# Variants of an antibody Fv against a bacterial FeoA family protein

The target was a bacterial FeoA family protein: MRKRTGKPCTESPAYSGRIKLIEATIGEKYIVESIDKDDPSILRKLCSMGILPGVEVIVRRKQPTIIFEVYHSRFAVDKLIGDKIYVKQLHSHS

The starting Fv, numbered sequentially along each chain, was: VH: QVQLQQSGPRLVRPSQTLSLTCAISGDSITSIRAHWSWIRQSPSRGLEWLGRTFYYLLFFNDYAVSVKSRITVNPDTSRNQFTLQLNSVTPEDTALYYCARFGLGPGGYAFDYWGQGTLVTVSS VL: QSALTQPASVSGSPGQSITISCTGTSSDVGGLNSVSWYQQHPDKAPKVLLYDVSKRPSGVSSRFSGSKSGNTASLTISGLQAEDQADYHCSSIGSDGILVFGGGTKLTVL

Folding the sequences together gives this model.
Amino acid sequence: MRKRTGKPCTESPAYSGRIKLIEATIGEKYIVESIDKDDPSILRKLCSMGILPGVEVIVRRKQPTIIFEVYHSRFAVDKLIGDKIYVKQLHSHS
Amino acid sequence: QVQLQQSGPRLVRPSQTLSLTCAISGDSITSIRAHWSWIRQSPSRGLEWLGRTFYYLLFFNDYAVSVKSRITVNPDTSRNQFTLQLNSVTPEDTALYYCARFGLGPGGYAFDYWGQGTLVTVSS
Amino acid sequence: QSALTQPASVSGSPGQSITISCTGTSSDVGGLNSVSWYQQHPDKAPKVLLYDVSKRPSGVSSRFSGSKSGNTASLTISGLQAEDQADYHCSSIGSDGILVFGGGTKLTVL
């Protein structure tokens, strides 16, 4: 049982799979898994742009701001907003 | 199939409140894949986005600056509809009013379904 | 900027190609913004023609195409037909998620 085996905290659960948007590999497809709910103003901004769980994203650039595509529309967000977006790998052989 | 059916009075006197309703079928007002907007059209201004309501965990609203002090868009989940209220109208508010769904999914980011339109005249 | 600039009217003959422009700024068209186009026949609600600059919904003819360069998005209609006579509107999503429309263009088919 992985939770109780005492594996070092440096190992991630294999089936979690989610990472922050800024950690995504540039050019690869991901799906938004979740957005952080703690700040209503950031939540409103992301929702108004259609950045919600289930949409496909591709990161195009990480500096000076994070640029990513949702389908074929590009968005730029600063690190504060970008840190609220969690994604998971879209498997290329699916 | 998504359909938007509008209702409401077509004649409103100056200083009164314009009130219109948009009933949704084939989708839900609480869909996280859609925003629900009011848009008006006049010969002098073309299409003018007025505001919207949308849902994720709770309802949010956004309004155009030009009408922000006078507009309210209210969702009604029990009737699966949303309303426009525009206070203190003048003859410059005379226009053809539409409700519209803004889709946010694959093949989206556009006003993909529109109501039939309601021509509202503001006059004495 | 609260509105996008479109020519008031354009005209063409059957079989010709025409282009309708939609000009904004780097914050609403020229940046990373999604642009959509709508066709509106008299006494009808607008109907989406293009989304995401160049994508066609199912059922929209391939005679309609879209592009974007700098701060200008363009709708091109090839092989003009009489039924293409209508008003055409562009729209974009601003960086704040707020929507804006162009002033509209009346297309006359001669």
């Amino acid at each position: 049982m992985r939770k109780r085996t005492g594996k070092p905290c440096t190992e991630s659960p294999a089936y979690s799979g989610r990472i922050k948007l800024i950690e995504a590999t540039i050019g690869e497809k991901y799906i938004v898994e979740s957005i952080d709910k703690d700040d209503p103003s950031i939540l409103r901004k992301l929702c108004s742009m259609g950045i919600l769980p289930g949409v496909e994203v591709i990161v195009r650039r990480k500096q000076p701001t994070i640029i990513f595509e949702v389908y074929h529309s590009r968005f730029a967000v600063d690190k504060l907003i970008g840190d609220k977006i969690y994604v998971k790998q879209l498997h290329s052989h699916s | 199939q998504v359909q938007l059916q509008q209702s409401g009075p077509r004649l409103v006197r100056p200083s009164q409140t314009l009130s219109l309703t948009c009933a949704i079928s084939g989708d839900s007002i609480t869909s996280i894949r859609a925003h629900w907007s009011w848009i008006r059209q006049s010969p002098s201004r073309g299409l003018e986005w007025l505001g919207r309501t949308f849902y994720y965990l709770l309802f949010f609203n956004d309004y155009a600056v030009s009408v922000k002090s006078r507009i309210t868009v209210n969702p009604d989940t029990s009737r699966n509809q949303f309303t426009l209220q525009l206070n203190s109208v003048t003859p410059e508010d005379t226009a053809l009013y539409y409700c519209a769904r803004f889709g946010l999914g694959p093949g989206g980011y556009a006003f993909d379904y529109w109501g039939q339109g309601t021509l509202v005249t503001v006059s004495s | 900027q609260s509105a996008l600039t479109q020519p008031a009217s354009v005209s063409g003959s059957p079989g010709q190609s025409i282009t309708i422009s939609c000009t904004g700024t780097s914050s609403d068209v020229g940046g990373l913004n999604s642009v959509s186009w709508y066709q509106q026949h008299p006494d009808k609600a607008p109907k989406v023609l293009l989304y995401d600059v160049s994508k066609r919904p199912s059922g929209v003819s391939s005679r309609f195409s879209g592009s974007k360069s700098g701060n200008t998005a363009s709708l091109t209609i090839s092989g003009l037909q009489a039924e293409d006579q209508a008003d055409y509107h562009c729209s974009s999503i601003g960086s704040d998620g707020i929507l804006v429309f162009g002033g509209g263009t009346k297309l006359t088919v001669l």

All structures and binding effects described here were predicted by computation; none was measured in a laboratory.

Design 1. Serine was put in place of heavy Phe54, which lay against target Cys47 and Ser48, and glutamate in place of heavy Phe60, which rested on target Leu43 and Arg44. The pair was predicted to underperform the starting baseline by a wide margin. No reliable complex could be modelled. Trading two aromatic rings for polar groups probably removed useful packing, though the effects could not be separated.

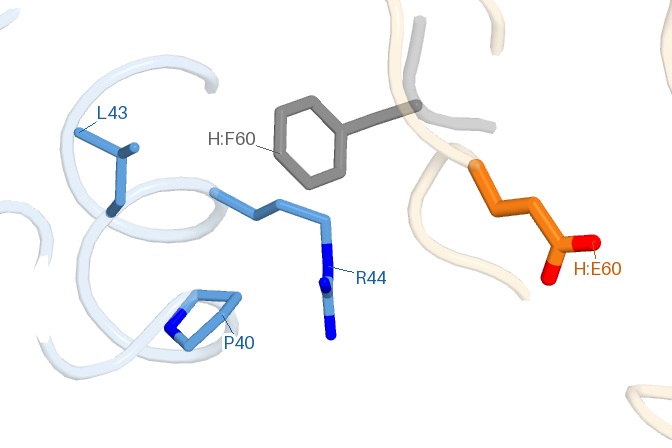
Glutamate (orange) is shown in place of heavy Phe60 (gray), with target Pro40, Leu43 and Arg44 in blue. In every panel, a dashed line is a polar contact in that particular model; the text follows the consensus of the predictions, so the two can differ.

Design 2. Isoleucine went in place of light Ser34, which grazed target Ser73. The variant was expected to bind about as well as the baseline and was not kept. Isoleucine only brushed target Met49 and Ser73, while contacts elsewhere were both gained and lost. The added hydrocarbon apparently found little surface to cover.

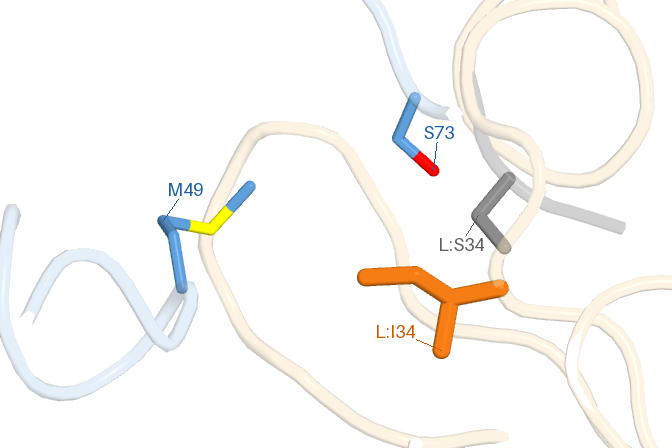
Isoleucine is shown in place of light Ser34, with target Met49 and Ser73.

Design 3. Tyrosine stood in place of heavy His35, and threonine in place of light Ser34. The histidine had hydrogen-bonded to the backbone of target Cys47 and leaned on target Ser48, while the serine had grazed target Ser73. The mutant was predicted to be affinity-reducing. Its binding geometry was uncertain. The larger tyrosine may have been unable to reproduce the histidine's bond, but threonine could also have contributed.

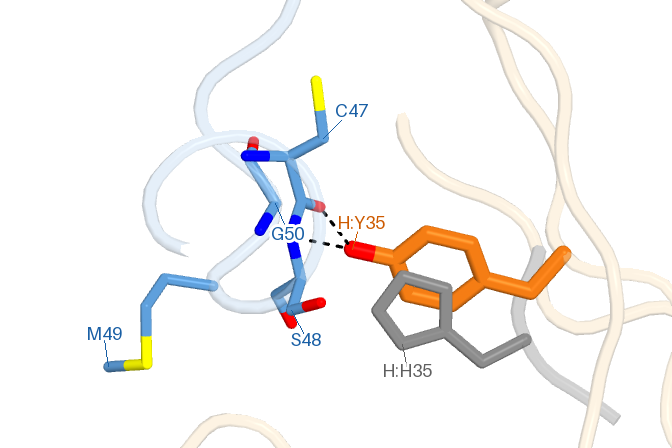
Tyrosine is shown in place of heavy His35, with target Cys47, Ser48, Met49 and Gly50.

Design 4. This design had glutamine in place of heavy Arg33 and methionine in place of heavy Tyr109. The old residues had hydrogen-bonded to the target backbone at Pro53 and Met49, respectively, and the tyrosine had also touched target Val70. The pair was predicted to match the baseline, which was retained. Glutamine made no lasting contact, and methionine only skimmed target Met49 and Gly50. Either the lost bonds were worth little, or new contacts, such as those of light Asn33 with target His72, compensated.

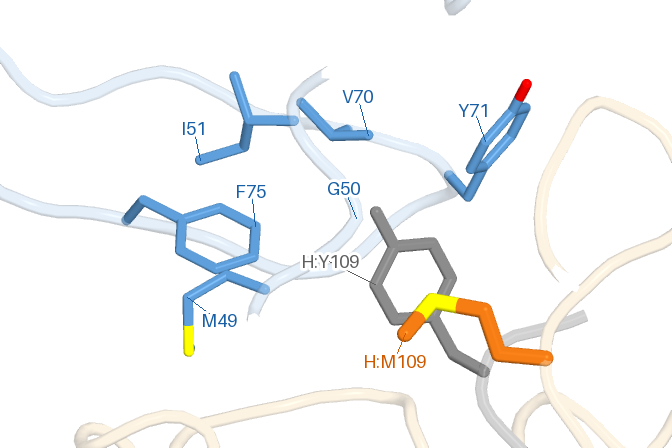
Methionine is shown in place of heavy Tyr109, with target Met49, Gly50 and Val70.

Design 5. The sole mutation was glutamate in place of heavy Phe54, whose ring covered target Cys47 and Ser48. The variant was expected to bind far worse. It gave no dependable model of the complex. A carboxylate is costly to remove from water, so it was probably a poor substitute for a nonpolar ring against this target helix.

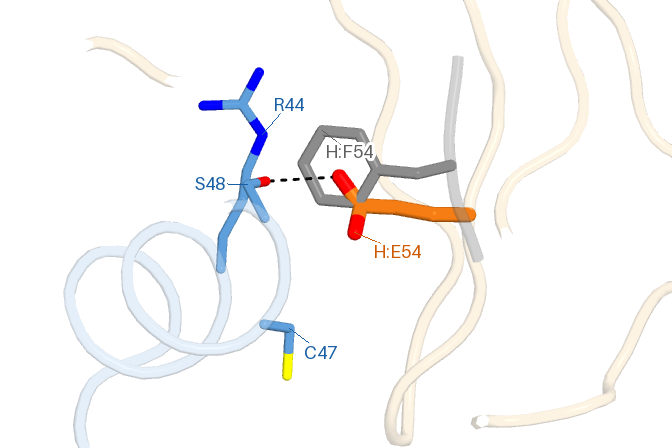
Glutamate is shown in place of heavy Phe54, with target Arg44, Cys47 and Ser48.

Design 6. Asparagine was put in place of heavy Tyr109, which bonded to the backbone of target Met49 and lay against target Val70. The mutation was computed to be affinity-neutral and was not kept. Asparagine made only glancing contact with target Tyr71. Among several shifts elsewhere, heavy Phe60 reached target Pro40, suggesting that the interface could adjust to the loss of the tyrosine.

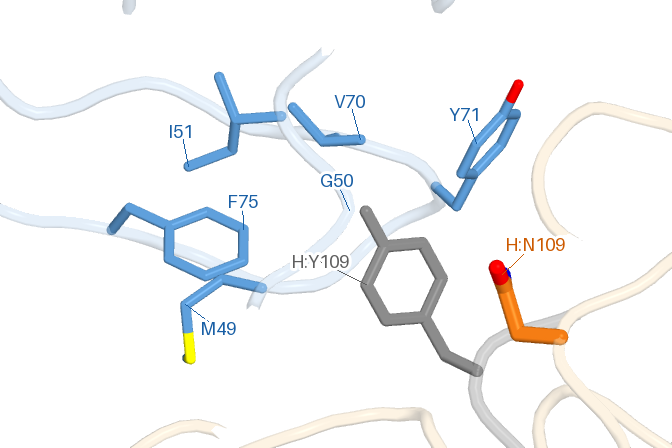
Asparagine is shown in place of heavy Tyr109, with target Met49, Val70 and Tyr71.

Design 7. Phenylalanine went in place of heavy Tyr56, which nestled among target Ile35, Leu43, Cys47, Leu52 and Pro53. The design was predicted to underperform the baseline. It could not be placed on the target with confidence. Since only a hydroxyl had been removed, that group appeared to matter, although the tyrosine's largely nonpolar contacts did not explain why.

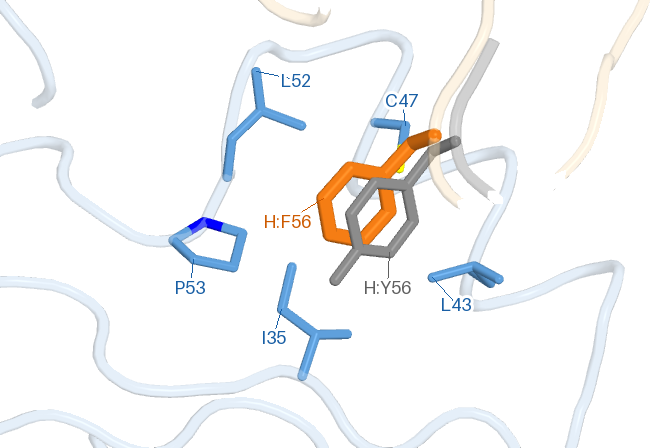
Phenylalanine is shown in place of heavy Tyr56, with target Ile35, Leu43, Cys47, Leu52 and Pro53.

Design 8. Valine stood in place of heavy Ile32, which grazed target Leu52, and aspartate in place of light Val29, which had no persistent target contact. The variant was expected to bind better and became the baseline. Valine still only grazed the leucine, and aspartate had no steady partner in this model. Some contacts faded, but light Asn33 gained packing and a hydrogen bond with target Arg74, and the light Ser34 backbone bonded to target Ser73. The first light-chain loop may have settled more favorably, though neither mutation could be credited alone.

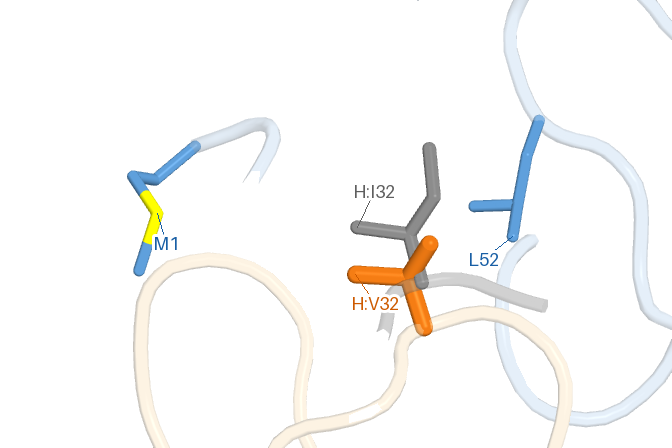
Valine is shown in place of heavy Ile32, with target Met1 and Leu52.

Design 9. Tryptophan was put in place of heavy Arg33, which now only brushed target Leu52 and Val55, and leucine in place of heavy Asn61, whose backbone hydrogen-bonded to target Arg44. The mutant was predicted to be affinity-reducing. Tryptophan packed against both nonpolar residues, whereas the new leucine scarcely reached target Arg44 and lacked the bond. That loss may have outweighed the added packing, or the bulky indole may have carried its own cost.

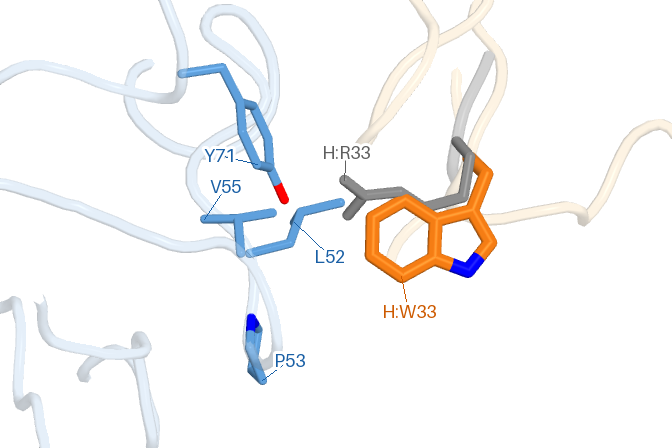
Tryptophan is shown in place of heavy Arg33, with target Leu52, Pro53 and Val55.

Design 10. Leucine went in place of heavy Phe60, which rested on target Pro40, Leu43 and Arg44. The design was computed to underperform the baseline severely. No trustworthy bound arrangement emerged. Because leucine is also hydrophobic, the result suggested that this helical surface needed the breadth and flatness of the ring.

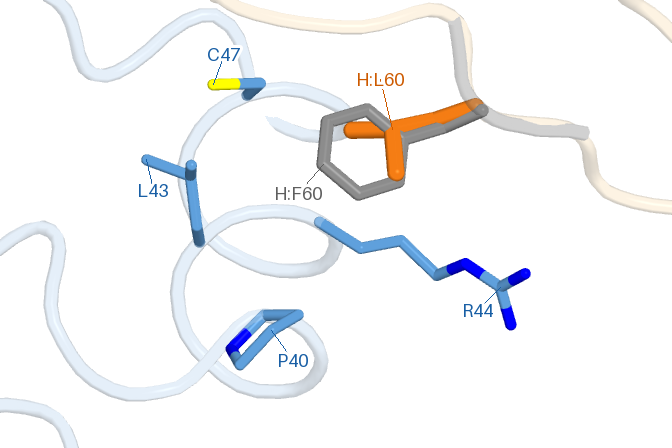
Leucine in place of heavy Phe60 is laid onto the earlier design's pose, with target Pro40, Leu43, Arg44 and Cys47.

Design 11. This design had phenylalanine in place of heavy Tyr109 and proline in place of light Gly97. The tyrosine had bonded to the target Met49 backbone and touched target Phe75, while the glycine had skimmed target Ser48 and Met49. The variant was expected to bind worse. Phenylalanine lay against target Gly50 and Val70, and proline made no lasting contact. The earlier tolerance at heavy position 109 cast suspicion on proline, which restricts a backbone that glycine leaves flexible, but its effect was not isolated.

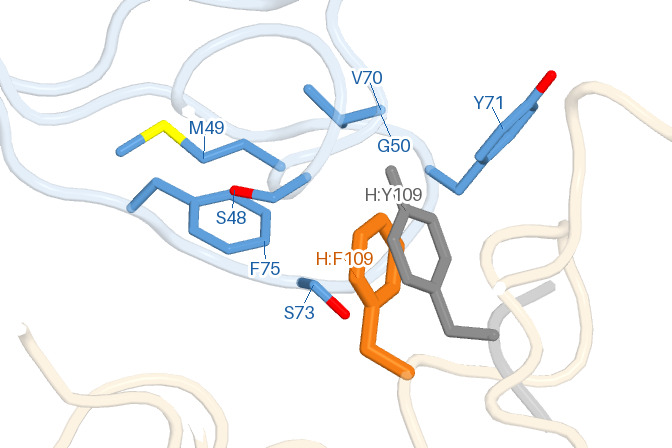
Phenylalanine is shown in place of heavy Tyr109, with target Met49, Gly50, Val70 and Phe75.

Design 12. Phenylalanine stood in place of light Ser95, which made faint contact with target Lys45, Met49 and Phe75. The mutation was predicted to be affinity-enhancing and joined the baseline. The ring packed against target Arg74 and Phe75, although hydrogen bonds to target His72 and Ser73 were lost elsewhere. It probably covered a stretch of target strand that serine was too small to use.

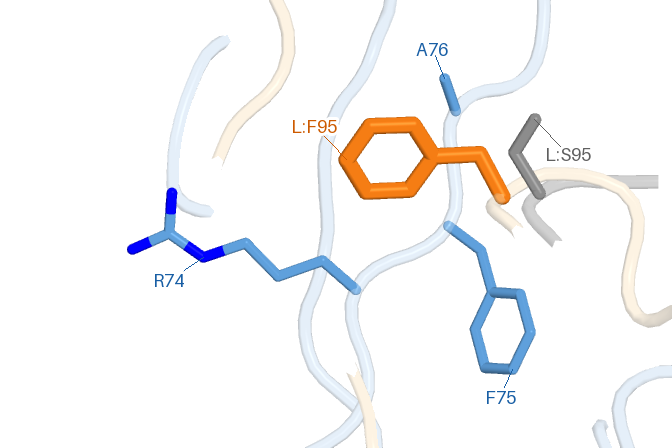
Phenylalanine is shown in place of light Ser95, with target Arg74, Phe75 and Ala76.

Design 13. Arginine was put in place of light Ser34, which hydrogen-bonded to target Ser73. The design was predicted to underperform the baseline greatly. Arginine bonded to the same residue through its backbone, but heavy Pro106 lost target Tyr71, light Ile93 lost target Phe75, and the bond from heavy Tyr109 moved from target Met49 to Gly50. Since isoleucine had been tolerated here, arginine's length or charge probably disturbed the surrounding packing.

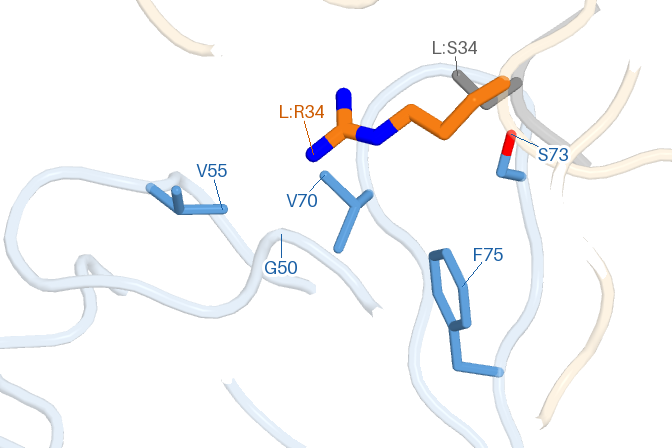
Arginine in place of light Ser34 is shown with target Val70, Ser73 and Phe75, the old binder laid onto the new pose.

Design 14. Arginine went in place of heavy Tyr56, which sat against target Leu43, Cys47 and Leu52. The variant was expected to bind far worse. Its position on the target could not be established. A flexible, charged side chain probably suited this nonpolar patch poorly, consistent with the milder loss when phenylalanine preserved the ring.

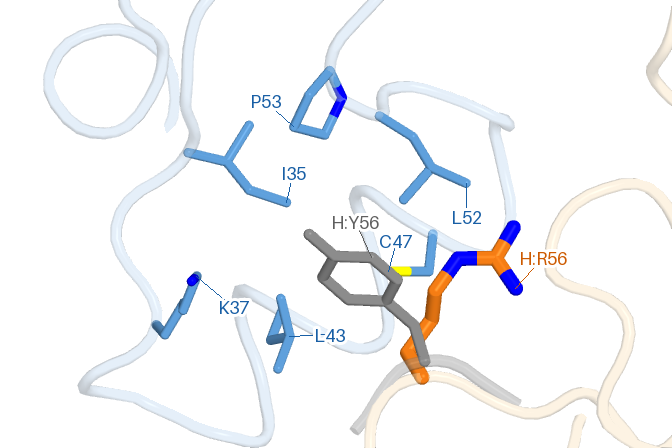
Arginine in place of heavy Tyr56 is laid onto the earlier design's pose, with target Lys37, Leu43, Cys47 and Leu52.

Design 15. Serine stood in place of heavy Tyr109, which bonded to the target Met49 backbone and leaned on target Phe75. The mutation was computed to be affinity-neutral, and the baseline kept its tyrosine. Serine merely brushed target Tyr71 and Ser73. As with methionine and asparagine, the result implied that a residue could appear well engaged yet add little to predicted affinity.

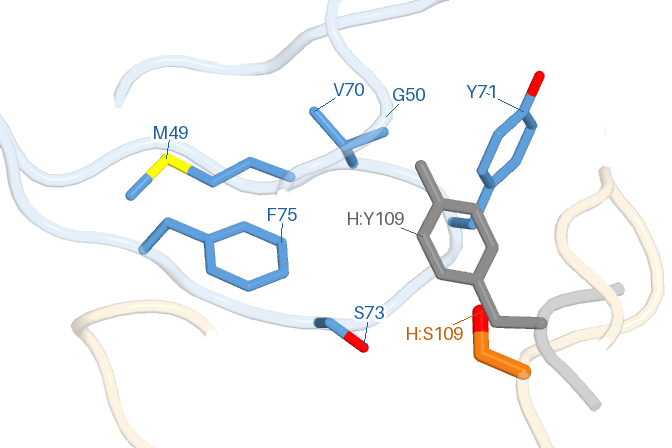
Serine is shown in place of heavy Tyr109, with target Met49, Tyr71, Ser73 and Phe75.

Design 16. Arginine was put in place of light Ile93, which lay against target Phe75. The design was predicted to fall far short of the baseline. Arginine still touched that ring, but heavy Tyr109 lost its bond to target Met49. That bond had seemed dispensable, so the likelier cost lay in fitting a long, charged side chain into a nonpolar contact.

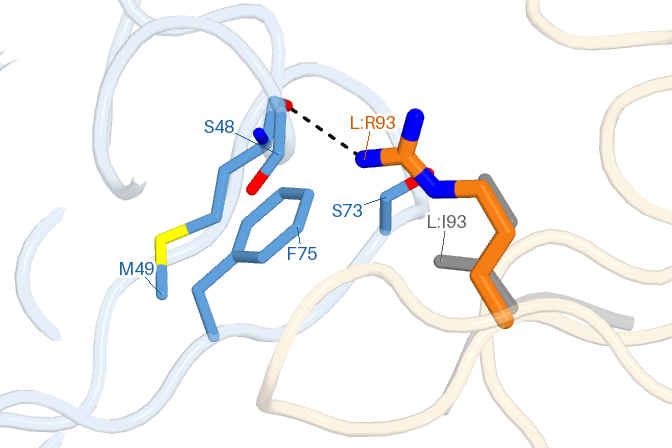
Arginine is shown in place of light Ile93, with target Ser48, Met49, Ser73 and Phe75.

Design 17. Threonine went in place of heavy Ala110, which had no stable contact with the target. The variant was expected to bind better and became the baseline. Threonine had no such contact either. Neighboring heavy Tyr109 gained packing against target Met49, while light Ile93 lost target Phe75. An indirect effect on the third heavy-chain loop was plausible, but the contacts did not clearly explain the gain.

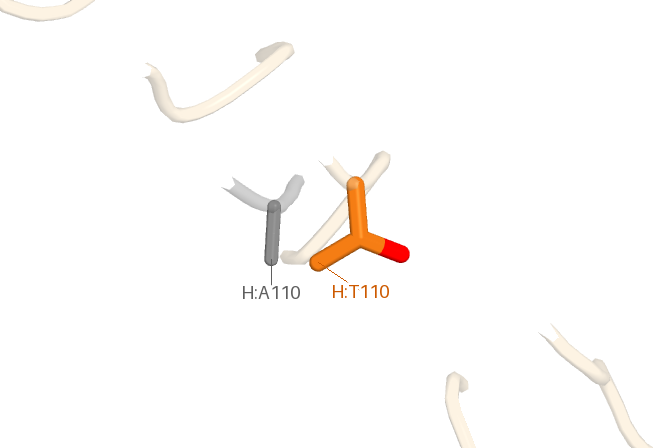
Threonine is shown in place of heavy Ala110, with no target residue close enough to be drawn.

Design 18. Isoleucine stood in place of heavy Val32, which now packed against target Leu52, and glutamine in place of heavy Leu104, which skimmed target Cys47 through Gly50. The mutant was predicted to be strongly affinity-reducing. Isoleucine only grazed target Leu52, and glutamine target Val55. Despite some new contacts elsewhere, heavy Pro106 and Tyr109 parted from target Tyr71 and Met49, respectively. Polar glutamine may have displaced the third heavy-chain loop, although the return to isoleucine could have shared the blame.

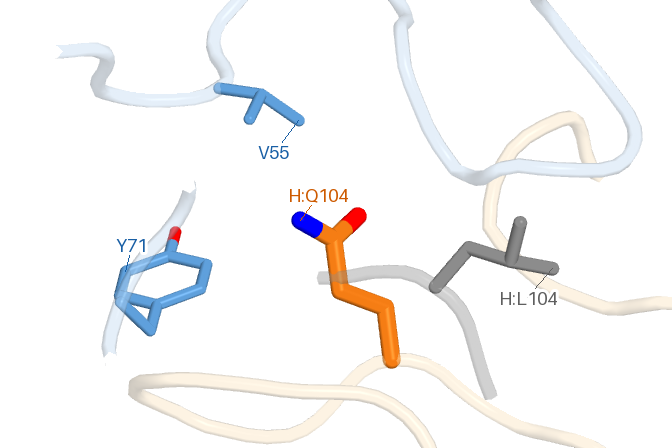
Glutamine in place of heavy Leu104 is shown with target Val55 and Tyr71, the old binder laid onto the new pose.

Design 17 was the best overall and was predicted to bind far better than the starting Fv. It carried heavy Val32 and Thr110 together with light Asp29 and Phe95: VH: QVQLQQSGPRLVRPSQTLSLTCAISGDSITSVRAHWSWIRQSPSRGLEWLGRTFYYLLFFNDYAVSVKSRITVNPDTSRNQFTLQLNSVTPEDTALYYCARFGLGPGGYTFDYWGQGTLVTVSS VL: QSALTQPASVSGSPGQSITISCTGTSSDDGGLNSVSWYQQHPDKAPKVLLYDVSKRPSGVSSRFSGSKSGNTASLTISGLQAEDQADYHCSSIGFDGILVFGGGTKLTVL

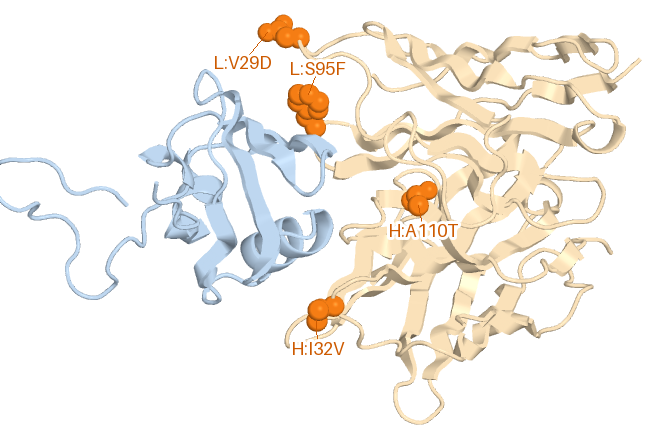
The final complex is shown with the target in pale blue, the binder in pale orange and the side chains that differ from the start as orange spheres.

The predictions favored aromatic side chains against the target's helical face: heavy Phe54 on Cys47 and Ser48, heavy Tyr56 on Leu43, Cys47 and the nearby loop residue Leu52, and heavy Phe60 on Leu43 and Arg44. Polar contacts flanked these rings in the confidently modelled final complex, where heavy His35 bonded to the target Cys47 backbone and heavy Asp62 formed a salt bridge with target Arg44.

On the target's strands, the predictions favored another ring, light Phe95, which in the final model covered target Ile67, Arg74, Phe75 and Ala76 and paired its backbone with that of Ala76. Light Asn33 and Ser34 supplied hydrogen bonds alongside it. Light Asp29 formed a salt bridge with target Arg61, though its benefit was never separated from that of heavy Val32. Threonine was preferred to alanine at heavy position 110 without any steady contact, while heavy position 109 accepted quite different side chains.

The predictions disfavored glutamate at heavy position 54 and arginine at heavy position 56 or light positions 34 and 93. Even conservative mutations of the aromatic core, phenylalanine in place of heavy Tyr56 or leucine in place of heavy Phe60, lowered predicted affinity. The favored binder kept those rings intact, extended its nonpolar packing onto the strands, and placed charges where the target offered an opposite one.